# Nanobody variants against a bacterial ASCH domain-containing protein

The target was a bacterial ASCH domain-containing protein, possibly a single domain of a longer chain. Its binding site was mostly helical, with contributions from an N-terminal strand and from loops, and mixed acidic side chains with aromatic and aliphatic ones. The binder was a nanobody of 121 residues. All structures and shifts in binding were computed, not measured.

Target sequence: MNIIFKEEALSELYETGKTKDKKYKQICKNKRLVDGYIRAVGIIYDVECTDELKNFSFLHYEKLRHQQKEPLSSVRLVNGLVERLLFKETQDGIEVELIEIDSTHYGNKK

Starting nanobody: QVQLVESGGGVVQPGRSLRLSCAASGFILGNYRMGWYRQAPGKQRELVASIKSFTGGTNYADSVKGRFTISRDNSKNTMYLQMNSLKPEDTAVYYCAKLSSPDASHPRPRWGQGTQVTVSS

Structure prediction before any mutation:
Amino acid sequence: MNIIFKEEALSELYETGKTKDKKYKQICKNKRLVDGYIRAVGIIYDVECTDELKNFSFLHYEKLRHQQKEPLSSVRLVNGLVERLLFKETQDGIEVELIEIDSTHYGNKK
Amino acid sequence: QVQLVESGGGVVQPGRSLRLSCAASGFILGNYRMGWYRQAPGKQRELVASIKSFTGGTNYADSVKGRFTISRDNSKNTMYLQMNSLKPEDTAVYYCAKLSSPDASHPRPRWGQGTQVTVSS
Repeated sequence: MNIIFKEEALSELYETGKTKDKKYKQICKNKRLVDGYIRAVGIIYDVECTDELKNFSFLHYEKLRHQQKEPLSSVRLVNGLVERLLFKETQDGIEVELIEIDSTHYGNKK
Repeated sequence: QVQLVESGGGVVQPGRSLRLSCAASGFILGNYRMGWYRQAPGKQRELVASIKSFTGGTNYADSVKGRFTISRDNSKNTMYLQMNSLKPEDTAVYYCAKLSSPDASHPRPRWGQGTQVTVSS
């Protein structure tokens, strides 16, 4: 599936496992989170559309409702950890834009 | 350090087989789309085969379909190219590559040093 990286840091993290963006400093120090992020992005590349993410139960794929115009979607990076990859689905779920890794304590599930 | 080391090349007669290996270090090979490229003298590098990260889907150039098989062993962090029914046209330097995006045509994928395959009649 086609992926757009909203920030260079997300692309760097996928390509190299590292980024200098201080926003992700703690994630870069946690190999499980880095490996989980790379795995999630790799699966998104492999599938034909976002509906296929439902077949990977460990991703806990969700569409998030919010007050904004465009809904976000998320996948979990590591089972037992709270961090989620947030993304927008475009072109009827055949393209995604990766927005950020959300490190909030126990992300908002709906 | 990301490193890719190809091995298994050699000189063989047409119709014979070779198996190329690509040992990866500094990253988990199974997390990325991987590929084999080749470059014949005077030609540009061309994609020969690729394998997807988790779904394992494979793709082959038409010139090698049915003769070449890409595979990997994640326990050894190693990718393979089984090359059967070799032809003189398969003579090239073969490179393994880490492919970060299906459409990332710039910058270049990360390459190994290459291994020479020569098929002589």

Residues were numbered sequentially along each chain, without an antibody numbering scheme. At the start, the nanobody's CDR1 loop lay against target Y14 and I38, CDR2 gathered around target D46, and CDR3 reached target E15 and Y45. Each variant was made from the current lead, meaning the best design up to that point, and compared with it.

## CDR2 beside target D46

With S53D, modelled binding fell far below that of the starting design. Binder S53 had hydrogen-bonded to the backbone of target G42 and had engaged target D46 through both its side chain and its backbone. The variant could not be placed reliably on the target. A carboxylate so close to target D46 would probably be repelled, and would lack serine's hydroxyl donor.

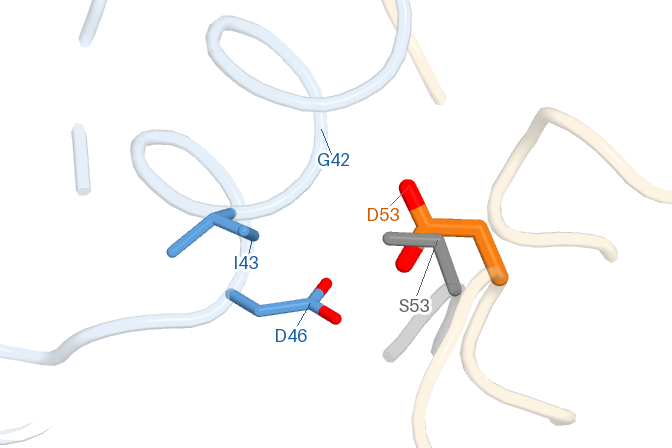
S53D is shown with target G42, I43 and D46, with the old side chain in gray, the new one in orange and target residues in blue. Here and below, any dashes link polar atoms that lie close in one sampled model; the text goes by what most predictions agree on, which may be fewer bonds.

The pair K52R/S53L was expected to weaken the complex greatly. Binder K52 had rested against target D46, hydrogen-bonded to its backbone and formed a salt bridge with target E48. No dependable pose emerged for the variant. Arginine kept the charge, whereas leucine replaced a hydroxyl with nonpolar bulk, but their effects could not be separated.

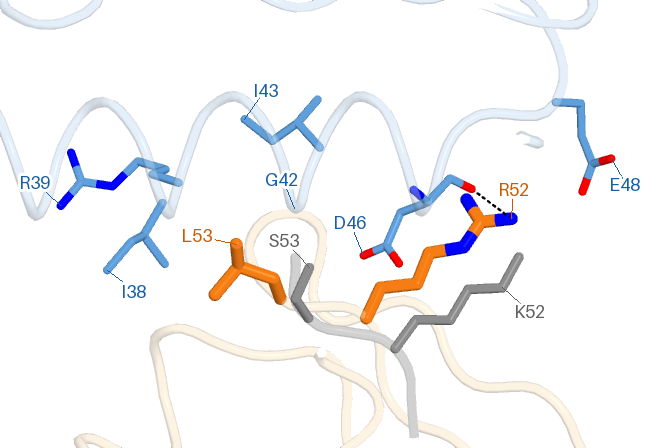
K52R/S53L is shown with target I38, R39, G42, I43, D46 and E48.

S53R made the nanobody a far worse binder in the prediction. Its position on the target was again uncertain, leaving no new contacts to interpret. A positive charge might seem suited to target D46, but arginine was plausibly too long for the space where serine had bridged target G42 and D46.

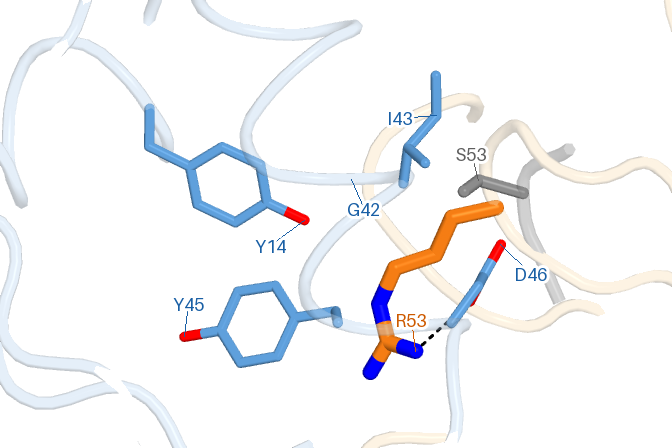
S53R is shown with target Y14, G42, I43, Y45 and D46.

S53T amounted to a predicted downgrade in binding, though a milder one than the other changes here. Threonine retained a hydroxyl, yet it too gave no trustworthy pose, which suggested that even an added methyl group crowded this spot. The starting design remained the current lead.

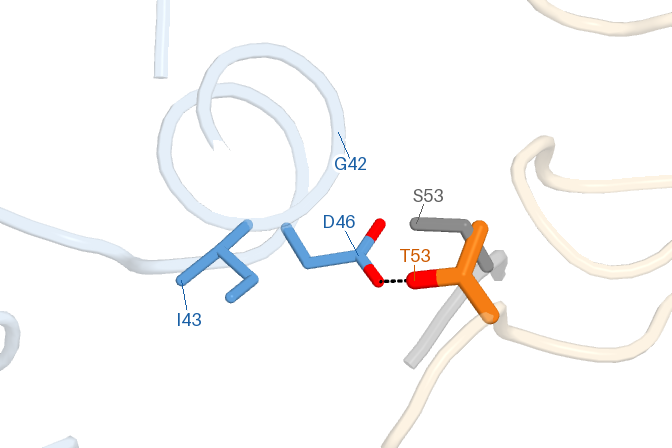
S53T is shown with target G42, I43 and D46.

## CDR1 along the helical surface

After N31Y, computed binding moved upward. Binder N31 had leaned on target I38, while the tyrosine lay against both I38 and D35 of the target. The broader ring probably helped by covering more of the helix. N31Y was carried forward in the current lead.

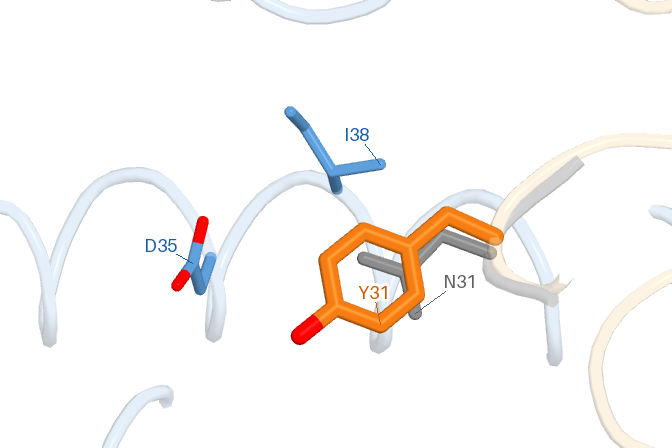
N31Y is shown with target D35 and I38.

R33Y was expected to loosen the complex. Binder R33 had donated a hydrogen bond to the backbone of target Y45, whereas the tyrosine only grazed target D46. A flexible, positively charged donor seemed better matched to this acidic area than a neutral ring, and R33 was kept.

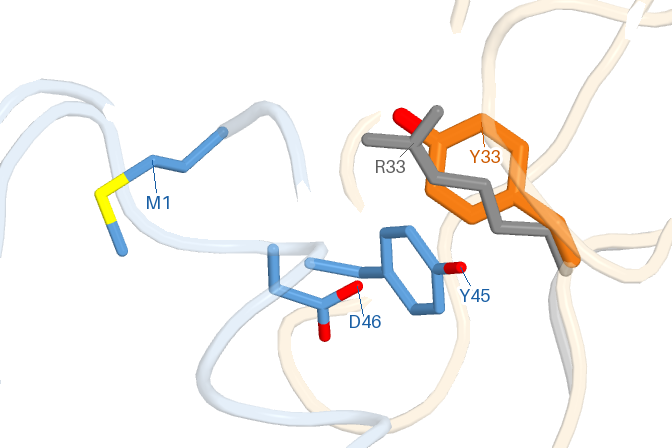
R33Y is shown with target M1, Y45 and D46.

## CDR2 and CDR3 around target I43, Y45 and D46

T55V left the nanobody binding about as well as the current lead, according to the model. Binder T55 had touched target D46 and hydrogen-bonded to it through side chain and backbone. Valine gave up those bonds and sat against target D46 and V47, while binder S53 lost its bond to the target G42 backbone. Nonpolar contact may have offset the polar losses. The current lead stayed as it was.

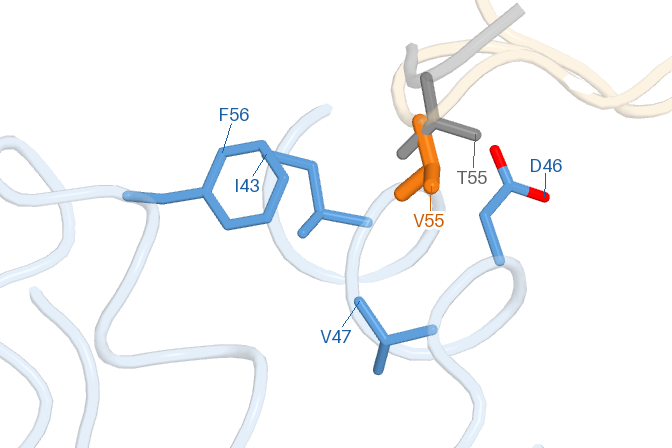
T55V is shown with target I43, D46, V47 and F56.

S100W/D103M counted as a downgrade in predicted binding and was set aside. In CDR3, S100 had rested on target Y14, but tryptophan merely brushed target Y14, E15 and Y45. Binder D103 had skimmed target N2, I3 and F5, and methionine found no lasting contact. The extra hydrophobic bulk apparently had nowhere to settle, although neither change could be blamed alone.

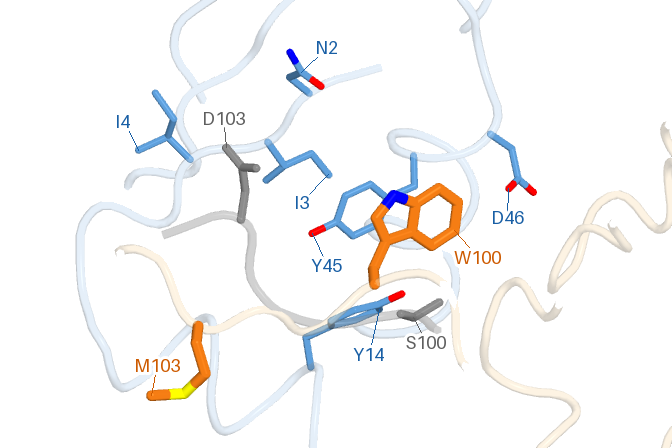
S100W/D103M is shown with target N2, I3, I4, Y14, Y45 and D46.

With F54W/T55V, modelled binding rose above that of the current lead. Binder F54 had lain against target R39 and I43; tryptophan extended this to target G42 and kept the backbone hydrogen bond to target D46. Binder V55 lacked threonine's hydroxyl bond but retained its other contacts with target D46 and added target I43. Elsewhere, binder P102 reached target I3, and binder S53 lost its bond to target G42.

Since T55V alone had been neutral, the gain probably came from the larger ring spreading over the helix, possibly with help from the valine. Both changes joined N31Y in the current lead.

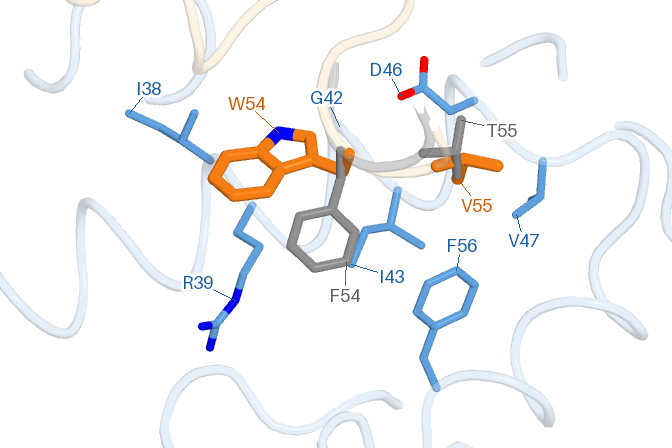
F54W/T55V is shown with target I38, R39, G42, I43, D46, V47 and F56.

K52L/S101T was predicted to weaken the complex and was not kept. Leucine still touched target D46 but lost lysine's hydrogen bond to that backbone and its salt bridge with target E48. Binder position 101 traded a faint contact with target E15 for one with target Y45, and binder P102 slipped off target I3. The missing lysine interactions offered a plausible explanation, though K52L was not tested alone.

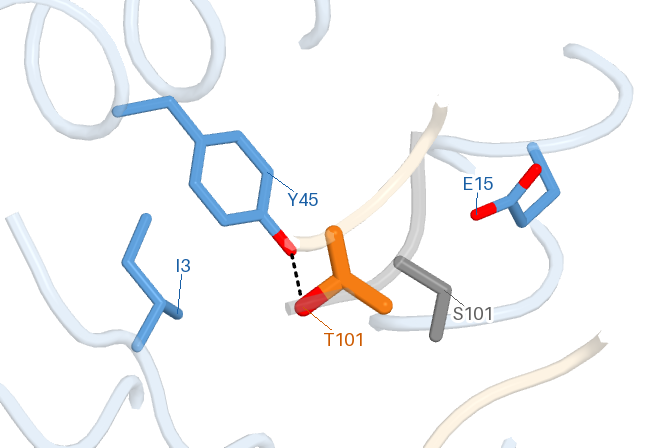
S101T is shown with target I3, E15 and Y45.

## CDR1 at target Y14, D35 and I38

Y32R made the nanobody bind far worse in the model. Binder Y32 had nestled against target Y14 and I38. Arginine preserved the hydrogen bond to the target Y14 backbone and the contact with target I38, but lost the packing against target Y14.

Nearby, binder Y31 shifted from target I38 to R39, and binder S53 regained its bond to target G42. Binder W54 gained target F58 but lost its contact with target G42 and its bond to target D46. The ring of binder Y32 thus appeared to help seat both loops, and it was retained.

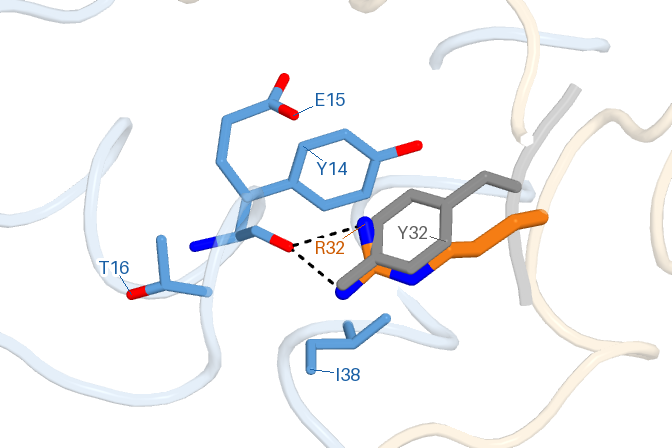
Y32R is shown with target Y14, E15, T16 and I38.

Y31G was a large downgrade in computed binding. In the current lead, binder Y31 covered target D35 and I38 and hydrogen-bonded to the aspartate. Glycine offered only a backbone hydrogen bond to target Y14. Binder I28 moved onto target D35 and I38 and binder S53 bonded to target G42, while binder W54 lost its contact with target G42 and its bond to target D46. The substitute contacts evidently did not make up for the ring, so Y31 stayed.

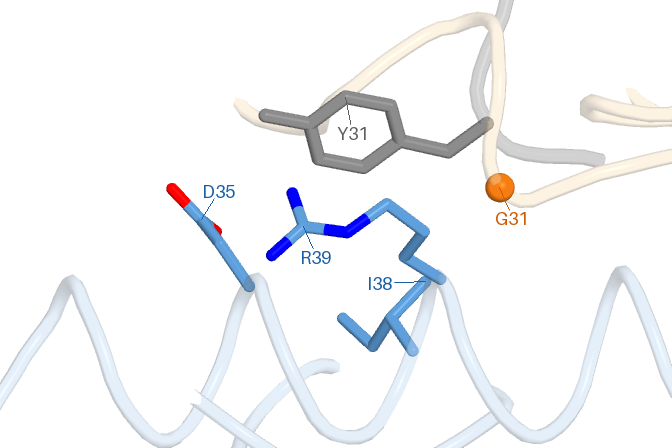
Y31G is shown with target D35, I38 and R39.

## CDR3 at target Y45, E15 and the N-terminal strand

After L99E, predicted binding moved upward. Binder L99 had scarcely reached target Y45, whereas glutamate both lay against it and hydrogen-bonded to it. Binder P102 also gained contact with target Y14. Glutamate probably suited the tyrosine because its methylene groups could meet the ring while its carboxylate accepted a bond from the hydroxyl. L99E became part of the current lead.

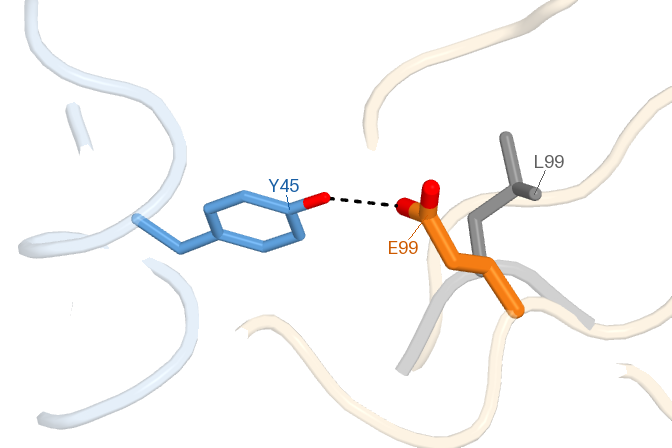
L99E is shown with target Y45.

S100T/D103N was expected to weaken the complex and was dropped. Threonine rested on target E15 as serine had, while the light contact of binder position 103 with the target strand, N2 through F5, shrank to N2. Binder P102 gained a backbone-to-backbone hydrogen bond with target I3, but binder R33 and E99 both lost their bonds to target Y45. Those indirect losses may have outweighed the gain; which change caused them was unresolved.

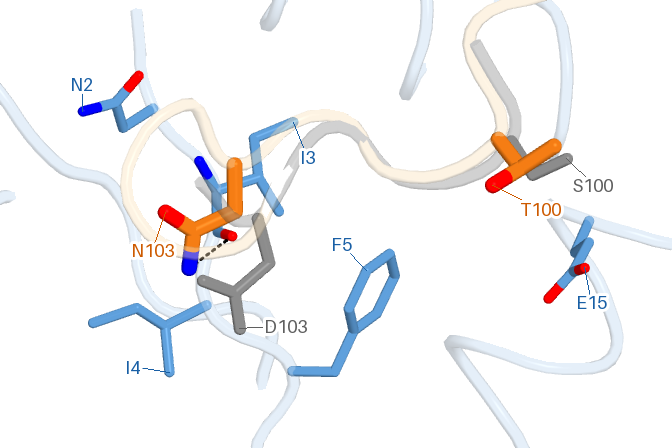
S100T/D103N is shown with target N2, I3, I4, F5 and E15.

D103W gave a nanobody predicted to bind far worse. Where aspartate had only skimmed the target strand, tryptophan settled on target F5, and binder S101 gained a backbone bond to target E15. However, binder E99 lost both its bond and its packing with target Y45, and binder P102 left target I3. Accommodating the large ring seemed to pull CDR3 away from more useful contacts.

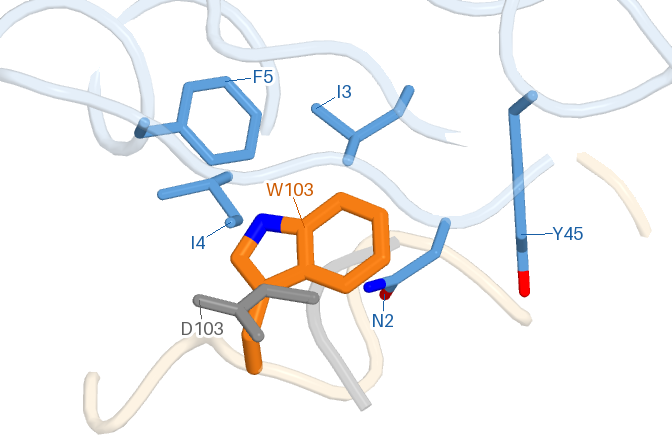
D103W is shown with target N2, I3, I4, F5 and Y45.

D103Y came out as a steep downgrade in modelled binding. Tyrosine made only glancing contact with target I3 and I4. Binder K98 gained a salt bridge with target E15, but binder E99 again let go of target Y45, and binder R33 lost its bond to that residue's backbone. Despite touching the target so lightly, binder D103 may have supported the shape of its loop, and it remained in the current lead.

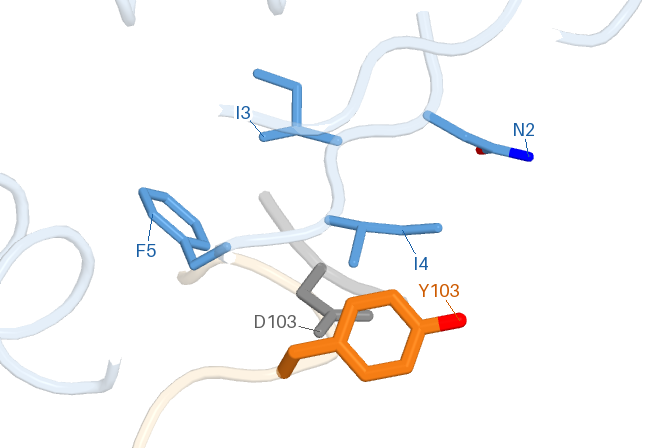
D103Y is shown with target N2, I3, I4 and F5.

With S100N/R108Y, computed binding dropped sharply. Binder R108 had hydrogen-bonded to target S11 and lain along target E15 in a salt bridge; tyrosine held no stable contact. Binder N100 only brushed target E15 and Y45. Binder S101 gained bonds to target E15, but binder Y31 and E99 lost their hydrogen bonds, and binder V55 left target I43. Removing a positive charge beside target E15 was a likely cost, though the pairing prevented firm attribution. Neither change was kept.

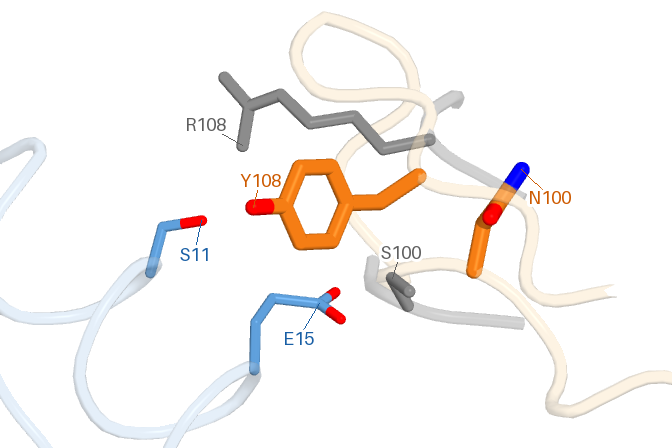
S100N/R108Y is shown with target S11 and E15.

## CDR2 and CDR3 at target I43, I3 and F5

V55S was expected to weaken the complex greatly. Serine kept the backbone hydrogen bond to target D46 but lost valine's packing against target I43 and D46. Binder K52 also lost its bond to the target D46 backbone, and binder Y31 its bond to target D35. As threonine and valine had earlier performed alike, the position seemed to depend on a branched side chain more than on a hydroxyl. V55 was retained.

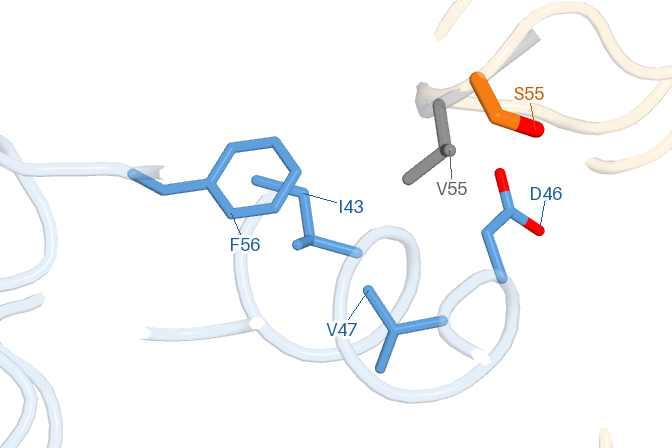
V55S is shown with target I43, D46, V47 and F56.

W54F/P102L made the nanobody a far poorer binder in the prediction. Phenylalanine still covered target R39, G42 and I43 but lacked the backbone bond to target D46. Binder P102 had fitted among target I3, F5, Y14 and Y45, whereas leucine made no persistent contact. Binder E99 also lost its packing against target Y45. At target E15, the salt bridge passed from binder R108 to K98, and binder S100 gained a hydrogen bond.

Losing proline's compact, rigid ring plausibly unsettled CDR3, but its share could not be separated from that of W54F. The current lead was unchanged.

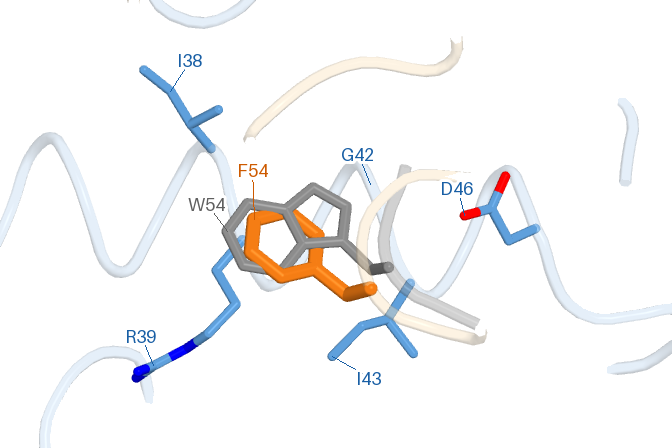
W54F is shown with target I38, R39, G42, I43 and D46.

## The whole interface

The best design overall carried N31Y/F54W/T55V/L99E. It was predicted to bind far better than the starting nanobody, and its interface was modelled with confidence.

Final nanobody: QVQLVESGGGVVQPGRSLRLSCAASGFILGYYRMGWYRQAPGKQRELVASIKSWVGGTNYADSVKGRFTISRDNSKNTMYLQMNSLKPEDTAVYYCAKESSPDASHPRPRWGQGTQVTVSS

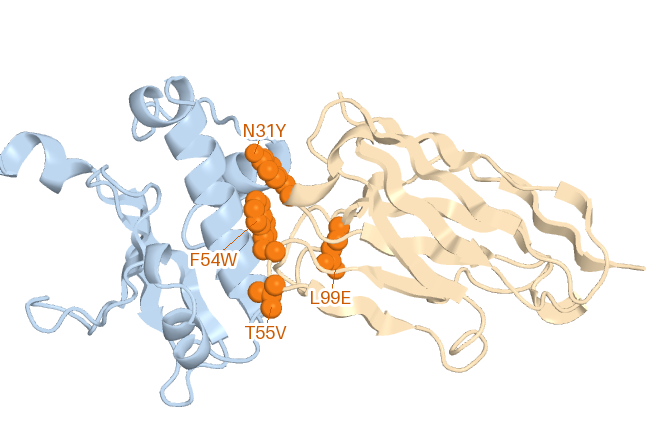
The whole final complex is shown with the target in pale blue, the binder in pale orange and the side chains that differ from the start as orange spheres.

The predictions favored aromatic side chains over the target's helices: binder Y31 on target D35 and I38, binder Y32 on target Y14 and I38, and binder W54 across target R39, G42 and I43. Around target D46, they favored a small hydroxyl at binder position 53, a branched valine or threonine at 55, and positive side chains at 33 and 52, which formed salt bridges with target D46 and E48 respectively.

In CDR3, the preferred arrangement set binder E99 against target Y45 and binder P102 among target I3, F5, Y14 and Y45. Binder K98, S100 and R108 gathered at target E15. Support for binder positions 52, 100, 102 and 108 came from paired changes, and for 98 from contacts alone.

The predictions argued against anything larger than serine at binder position 53, removing the rings at 31 or 32, trimming 55 to serine, replacing D103 with an aromatic residue, or giving up the positive charges facing the target's acidic side chains. Added bulk was favored where it broadened an existing contact on the helical surface, and disfavored where it was tried in CDR3.